Researcher: The target is the DZIP3-like HEPN domain-containing protein from Mytilus: MATQDNLRCARCYMAIADVFSRIMQDLISMHGKTPHEVYELVMNDPTFFKPLNRTELNMVNALRKGTFENLDLSIIYKIFKHFKAVKFVPKPTNGWGKYPSENETNIGDDVERMRIARNRFCHKTRAITDEGEFDDFFTDFTNMCVRLDKQLNKNPIYGHQQAMETLKTTPLSTDQAERYLEARQKVEDLQGRSSNGDVRSG

The starting nanobody, numbered sequentially along its chain, is: QVQLQESGGGLVQAGGSLRLSCAGSGRSFSGYRMAWFRQAPGKEREFVSSINSDGSTTVYRDSVKGRFTIARDNAANAVYLQMNSLKPEDTAVYYCAARKTFFLYDYWGQGTQVTVSS

The predicted pose of the binder on its target:
Amino acid sequence: MATQDNLRCARCYMAIADVFSRIMQDLISMHGKTPHEVYELVMNDPTFFKPLNRTELNMVNALRKGTFENLDLSIIYKIFKHFKAVKFVPKPTNGWGKYPSENETNIGDDVERMRIARNRFCHKTRAITDEGEFDDFFTDFTNMCVRLDKQLNKNPIYGHQQAMETLKTTPLSTDQAERYLEARQKVEDLQGRSSNGDVRSG
Amino acid sequence: QVQLQESGGGLVQAGGSLRLSCAGSGRSFSGYRMAWFRQAPGKEREFVSSINSDGSTTVYRDSVKGRFTIARDNAANAVYLQMNSLKPEDTAVYYCAARKTFFLYDYWGQGTQVTVSS
């Protein structure tokens, strides 16, 4: 049964799952390394690839298809943070893994904002988002998309700003909301399973 | 020590007004998003209003829109909540909070009680 709080949470997760992932794919592509070159970079570094879970390894292996489209926000973030010398994007003002201040808006700061939002939504114990959290989310991330669309030379009609504004207001069916909330739950389950190190099988 | 301190709460009759103040000390909050939250007994804390660092963007929960106004004075390191047309359902402890980074309200005041009688 979907409440307004559930629908708001689904919309925020839709932005994270769909818009943020496409932004991250655009950012890694903007650097100029090909998907194959990124594959080789990752697979030549055991300190990076050995900790990856099966889903993450599958995404990295898909780079051999010649596209970044199979990479999600999480794996691209890990690549940016680990391979600092490559400088895929400008470094966040406070460094990788830290929280940007409200006025710190370089590309790396916006990458950190996307990471923080994904982590927050994946760690929610209940799939609910009140009006204030929802409005803060869409205000913050529409403004981010304005900044990033300029950096990516996006056509305003097809840019990420338009995608965010559409997600905020387009009618959302209960079925669509449930699919996104189920996808969010699967991500939370994988992170919990990976981070807990639970010895119990089954 | 970095602190937020609320003041201005009290008892007021329905239809009345109160102005809450939140004074920051120990650091400038001019770069922070500031917000008011409230918590009634036995209920979860809920968002009331927020204002961005330069005051250009404000957000209100629907149930207070048109009745409450958030403002800030960065030179005084303060944020305010003007509450008009108060209703009994506005009765709660009101908390000031500061967010330096997205989703992370790191600094919280101790709260001020607002009680609206019928």

Modeller: Every structure and binding effect here is computed from a prediction of the interface, not measured.

Researcher: The first candidate changes R to Q at position 99, in CDR3. The arginine forms salt bridges with target E102 and D140.

Modeller: That is predicted to be deleterious. No reliable binding pose emerges, probably because neutral glutamine cannot replace the charge pairing.

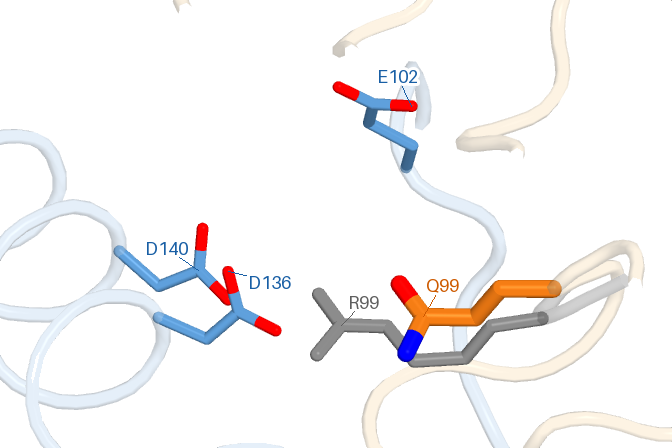
R to Q at position 99 near E102, D136 and D140, with the old side chain gray, the new orange and target residues blue. Here and below, any dashes link polar atoms that lie close in one sampled model; some don't hold up in repeat predictions, and the text doesn't count them.

Researcher: What about R to K at position 33, in CDR1? This arginine pairs with target E102, D136 and D140.

Modeller: Computed binding goes up sharply, and this becomes the parent sequence. Lysine keeps both aspartate bridges and still touches E102, while binder F47 and V59 gain contact with target D136. Its smaller charged group may fit this acidic patch more easily.

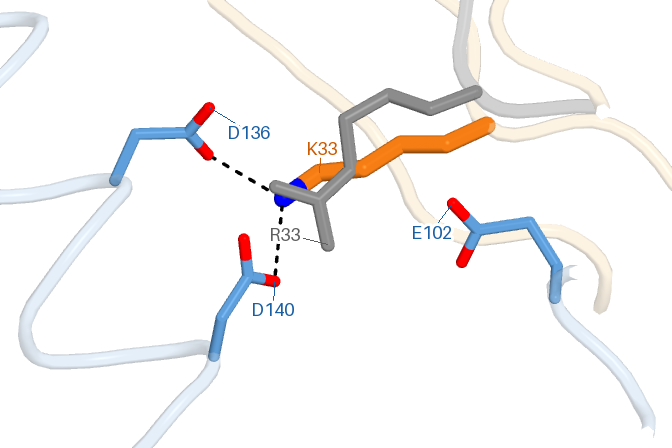
R to K at position 33, with target E102, D136 and D140.

Researcher: Next come G to H at position 31 and K to Y at position 100. The glycine grazes target E102 and N103; the lysine's backbone hydrogen-bonds to E102's.

Modeller: This candidate is expected to be a weaker binder. Histidine still only grazes those residues, and tyrosine rests against target S101 without the backbone bond. That loss may matter, though either substitution could be responsible.

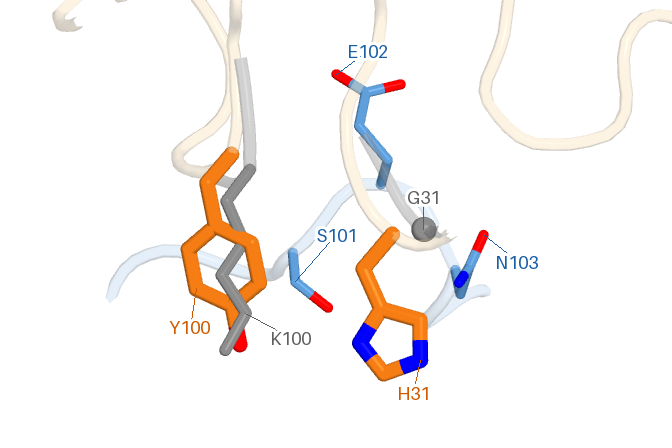
G to H at position 31 and K to Y at position 100, with target S101, E102 and N103.

Researcher: In CDR3, take F to P at position 102 and L to D at position 104. The phenylalanine contacts target P100, R113, D140 and F141; the leucine touches target Y99.

Modeller: The pair is predicted to be beneficial, and both join the parent sequence. Proline sits against target P100 and I116, and aspartate forms a salt bridge with target R120. A stiffer loop and the new charge pair could each contribute.

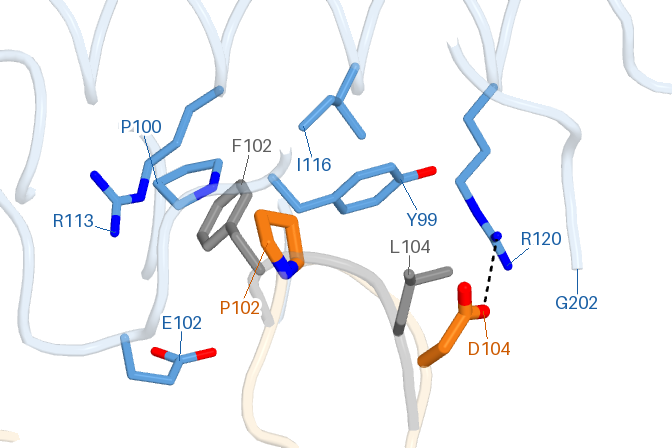
F to P at position 102 and L to D at position 104, with target Y99, P100, I116 and R120.

Researcher: Then T to I at position 101, with D to E at position 106? The threonine touches target Y99, and the aspartate has no lasting contact.

Modeller: Computed binding goes up, so both carry forward. Isoleucine reaches target Y99, P100, R113, I116 and A117, while binder E106 makes no persistent contact. Filling that largely nonpolar patch is a plausible reason, although neither substitution is assessed alone.

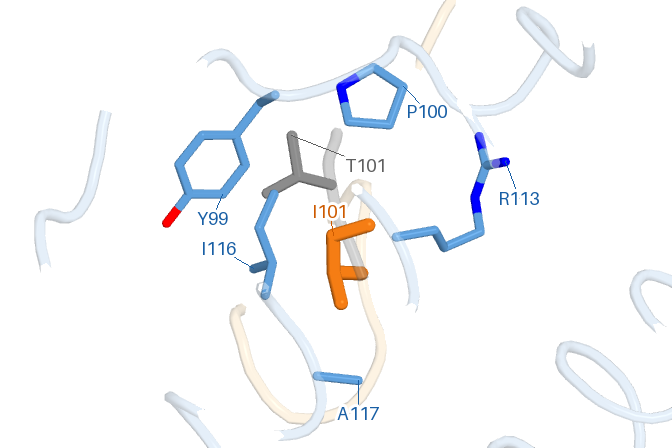
T to I at position 101, the old binder overlaid on the new pose, with target Y99, P100, R113, I116 and A117.

Researcher: Consider Y to K at position 32, where the tyrosine only brushes target E102.

Modeller: It is predicted to be very damaging. Lysine brushes E102 too, so direct contacts explain little. Binder I101 loses target P100 and R113, suggesting that the tyrosine supports the loops' arrangement.

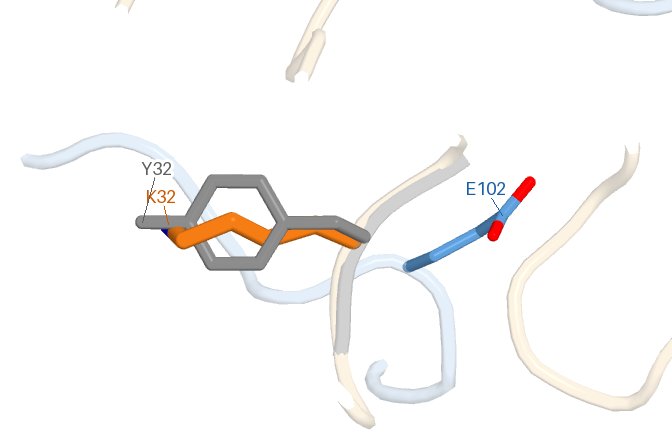
Y to K at position 32, with target E102.

Researcher: How about I to M at position 101 and D to G at position 104? The isoleucine covers the target's Y99 patch; the aspartate bridges to target R120 and hydrogen-bonds to Y99.

Modeller: Expect a much weaker binder. Methionine touches target Y99, I116 and R120 but misses P100, R113 and A117, and glycine hardly reaches R120. Poorer packing and lost polar bonds may both count.

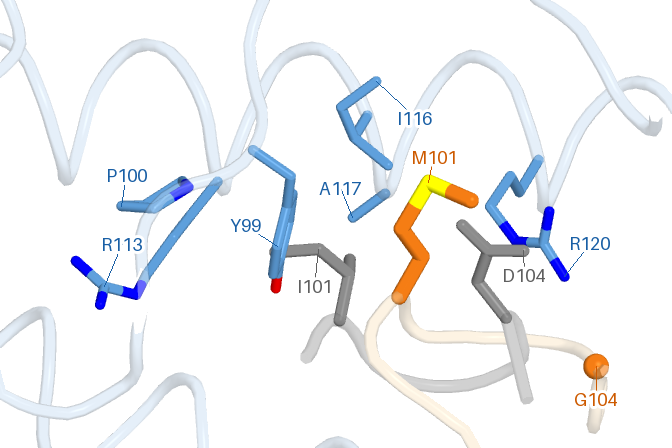
I to M at position 101 and D to G at position 104, with target Y99, I116 and R120.

Researcher: Another candidate has V to I at position 59 and F to G at position 103. The CDR2 valine lies against target D135, D136 and T139, the phenylalanine against target F121, T129, E133 and F137.

Modeller: Computed binding falls steeply, with no trustworthy pose. Removing a ring that meets two target aromatics could be costly, but the larger residue at 59 may contribute too.

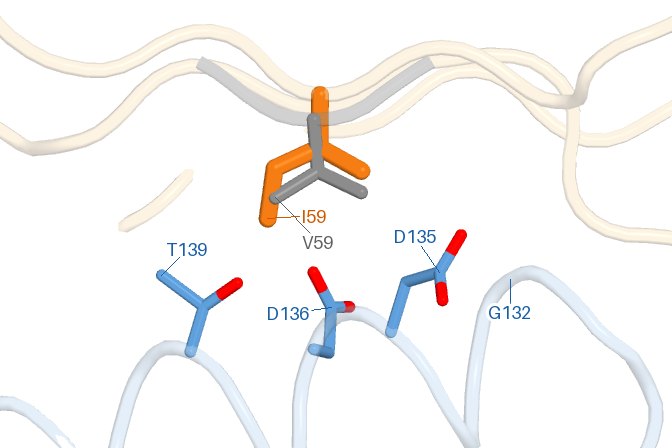
V to I at position 59, with target D135, D136 and T139.

Researcher: And P to N at position 102 with D to P at position 104? In the parent sequence, the proline contacts target F137, D140 and F141, and the aspartate holds target Y99 and R120.

Modeller: Together they are predicted to be strongly deleterious, and the binder cannot be placed with confidence. Relocating the proline may reshape CDR3, and the acidic partner for R120 is gone.

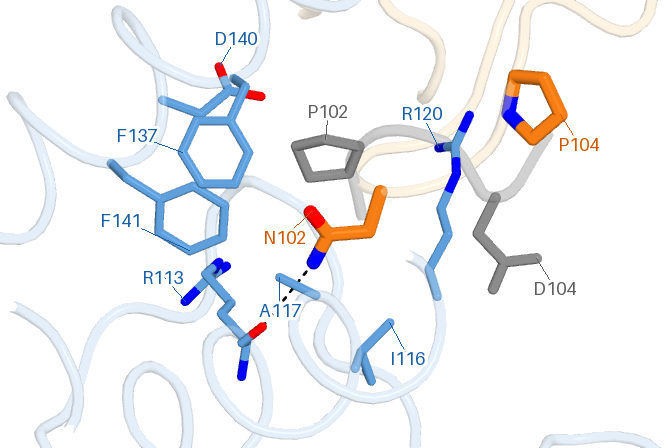
P to N at position 102 and D to P at position 104, with target R120, F137, D140 and F141.

Researcher: Suppose we take Y to P at position 32 and K to R at position 33. The tyrosine skims target E102; the lysine pairs with target D136 and D140.

Modeller: A far weaker binder is expected. Arginine keeps both bridges, but proline makes no stable contact, and binder G31 loses its backbone bond to E102. Proline may distort CDR1, and arginine was already the less favored residue at 33.

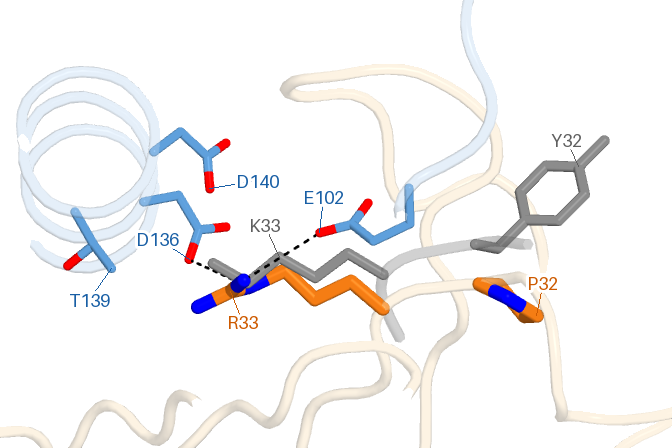
Y to P at position 32 and K to R at position 33, with target E102, D136 and D140.

Researcher: What of V to R at position 59 and D to N at position 104? The valine meets target D135, D136 and T139; the aspartate binds target Y99 and R120.

Modeller: Computed binding drops heavily, and the pose moves. Arginine retains only T139, asparagine touches R120 without a salt bridge, and binder K33 loses its bridge to D136. Added bulk and lost charge are both plausible causes.

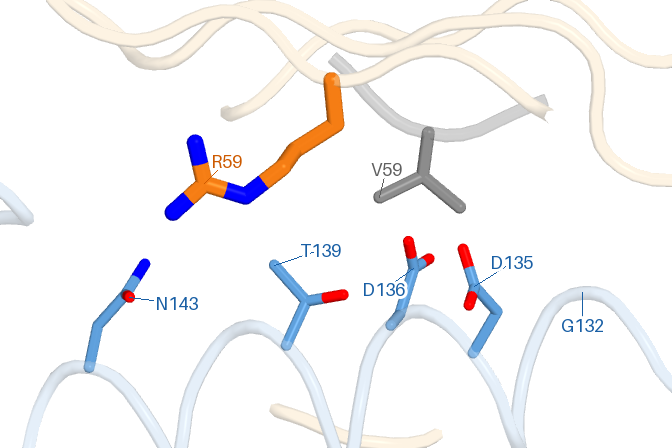
V to R at position 59, with target D135, D136 and T139.

Researcher: Now K to I at position 33 and I to L at position 101. The lysine bridges target D136 and D140, and the isoleucine spans the target's Y99 patch.

Modeller: This is predicted to be damaging. Binder I33 touches target E102 but cannot pair with the aspartates. Leucine keeps target Y99, R113 and I116 while losing P100 and A117, so both charge and shape may be involved.

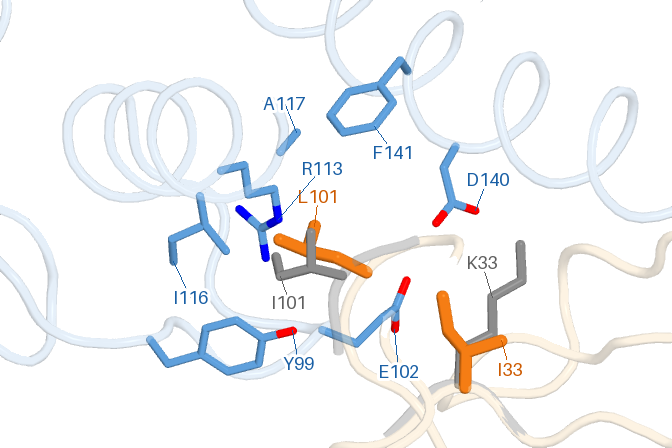
K to I at position 33 and I to L at position 101, with target Y99, E102, I116 and D140.

Researcher: What does D to R at position 104 do alone? The aspartate's partners are target Y99 and R120.

Modeller: It is predicted to be highly deleterious. Arginine makes only glancing contact with Y99 and none with R120. Like charges probably repel, and every replacement tried for this aspartate forfeits the salt bridge.

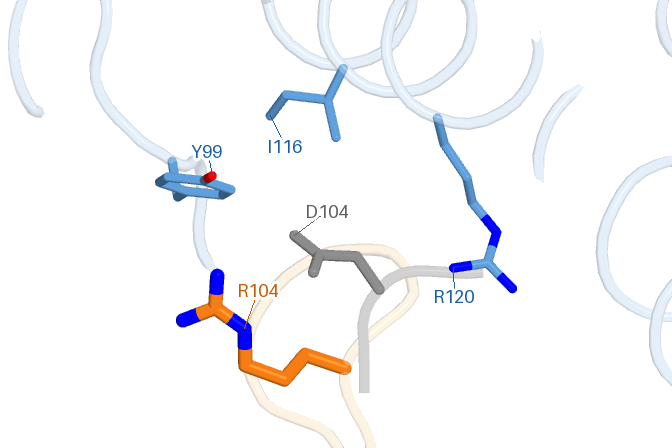
D to R at position 104, with target Y99, I116 and R120.

Researcher: In CDR2, consider S to P at position 53. The serine hydrogen-bonds to target E102 through both backbone and side chain.

Modeller: Computed binding goes down. Proline leans on target E102 and N103 but forms neither bond, presumably because it has no hydroxyl or backbone NH to donate.

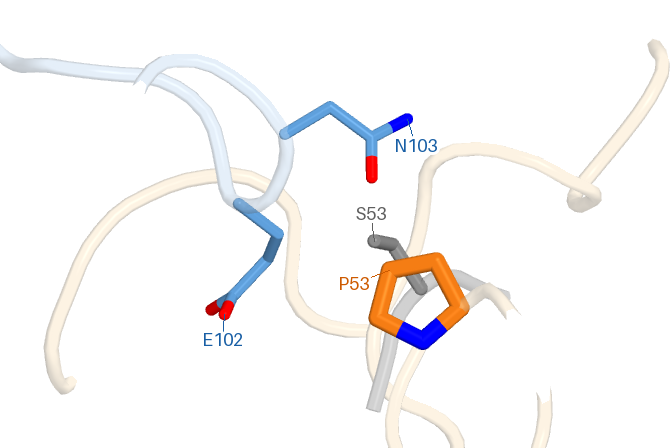
S to P at position 53, with target E102 and N103.

Researcher: Take G to K at position 31 and S to R at position 50. The glycine now shares a backbone hydrogen bond with target E102, and the serine hydrogen-bonds to target D136.

Modeller: The candidate is expected to bind much more weakly. Arginine bridges target D136 and D140, but binder K33 loses D136, and the new lysine has no lasting contact. Arginine may merely compete with K33, and the lost backbone bond could add to the cost.

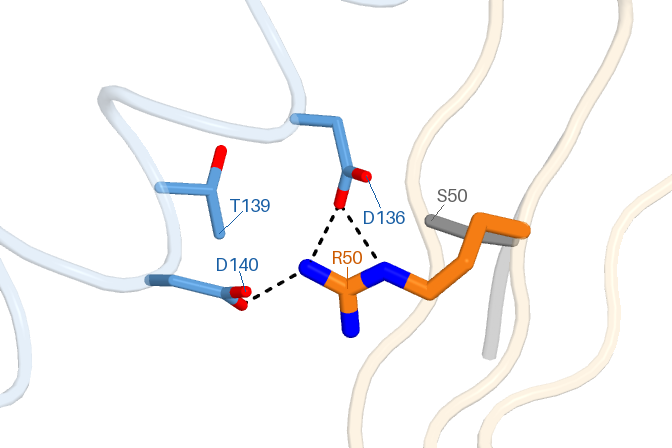
S to R at position 50, with target D136, T139 and D140.

Researcher: And V to Y at position 59 alone? The valine rests on target D135, D136 and T139.

Modeller: The prediction is severely damaging. Tyrosine touches target G132 and hydrogen-bonds to D135, but gives up D136 and T139. Binder framework residues F37 and F47 also lose target E133. The site seems to lack room for anything larger than valine.

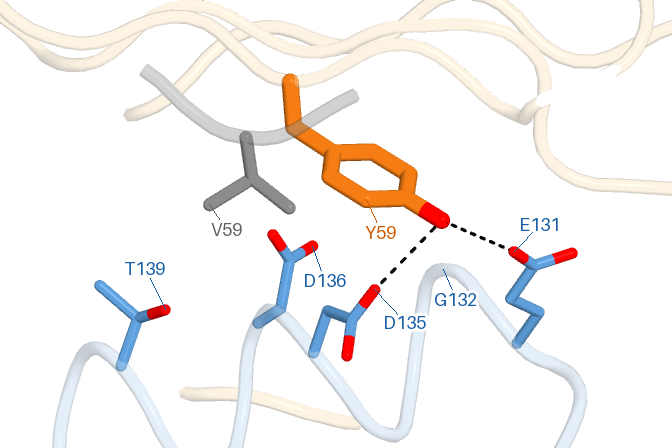
V to Y at position 59, with target G132, D135, D136 and T139.

Researcher: How do S to T at position 53 and I to P at position 101 fare? The serine bonds twice to target E102; the isoleucine fills the target's Y99 patch.

Modeller: Computed binding declines sharply, in an altered pose. Threonine keeps one hydrogen bond but loses the backbone one. Proline has no consistent contact, and binder R99 ends up near the like-charged target R120. A rearranged CDR3 is a possible cause.

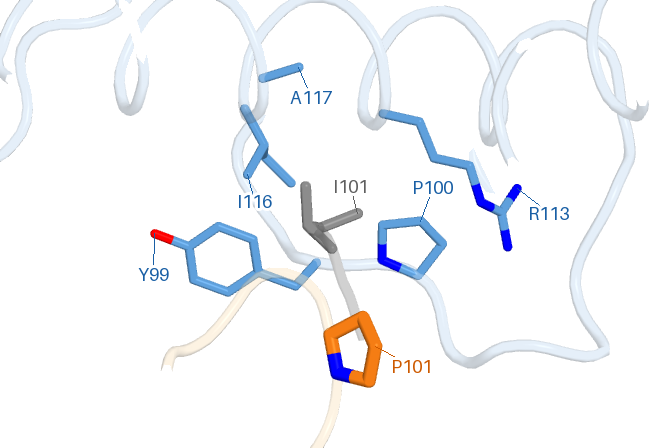
I to P at position 101, with target Y99, P100, R113, I116 and A117.

Researcher: What about I to S at position 101 with F to V at position 103? They start on the target's Y99 patch and its F121 and F137 rings, respectively.

Modeller: This is expected to be a far weaker binder. Serine keeps only target Y99, and valine touches target A117 and R120 instead of the rings. Both smaller side chains probably bury less nonpolar surface.

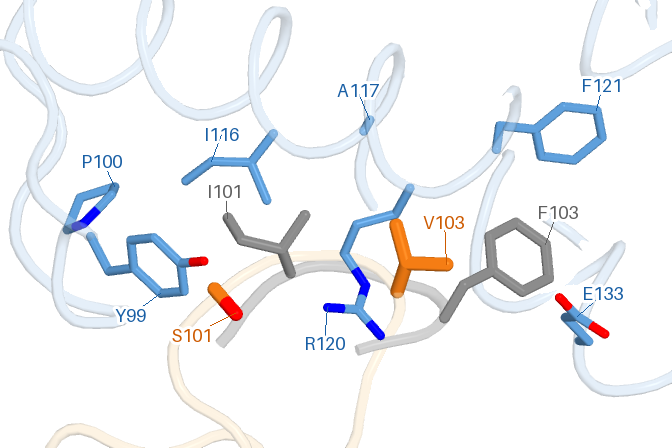
I to S at position 101 and F to V at position 103, with target Y99, A117, R120 and F121.

Researcher: Which design is best overall, and what does this target want?

Modeller: The fifth candidate, carrying K33, I101, P102, D104 and E106, is predicted to bind far more strongly than the start, with a confidently modelled interface: QVQLQESGGGLVQAGGSLRLSCAGSGRSFSGYKMAWFRQAPGKEREFVSSINSDGSTTVYRDSVKGRFTIARDNAANAVYLQMNSLKPEDTAVYYCAARKIPFDYEYWGQGTQVTVSS

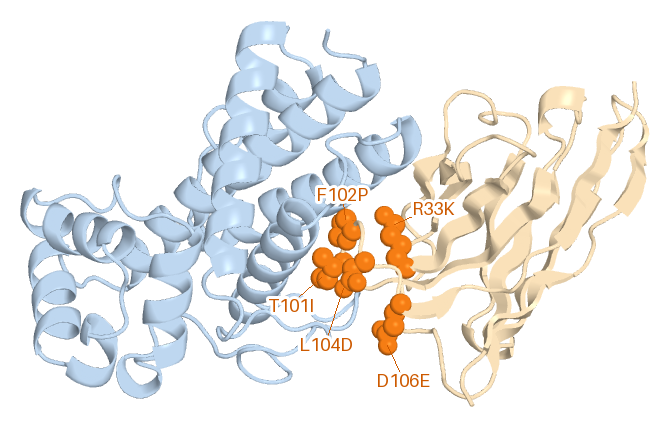
The final complex, with the target pale blue, the binder pale orange and side chains that differ from the start as orange spheres.

Modeller: The predictions favor positive binder residues, K33 and R99, facing target D136 and D140, and an acidic one, D104, facing target R120. In CDR3, they favor branched, nonpolar I101 on the target patch around Y99 and I116, P102 against target F137 and F141, and aromatic F103 against target F121 and F137, though these preferences come from paired substitutions.

Around that core, they favor small binder residues: G31 and S53 bonding to target E102, S50 bonding to target D136, and V59 beside it. Binder Y32 is worth keeping despite its slight contact. The predictions argue against removing the charge pairs, enlarging 50 or 59, putting proline at 53 or shrinking the side chains at 101 and 103. A new salt bridge or hydrogen bond is no assurance of better computed binding when existing contacts are lost with it.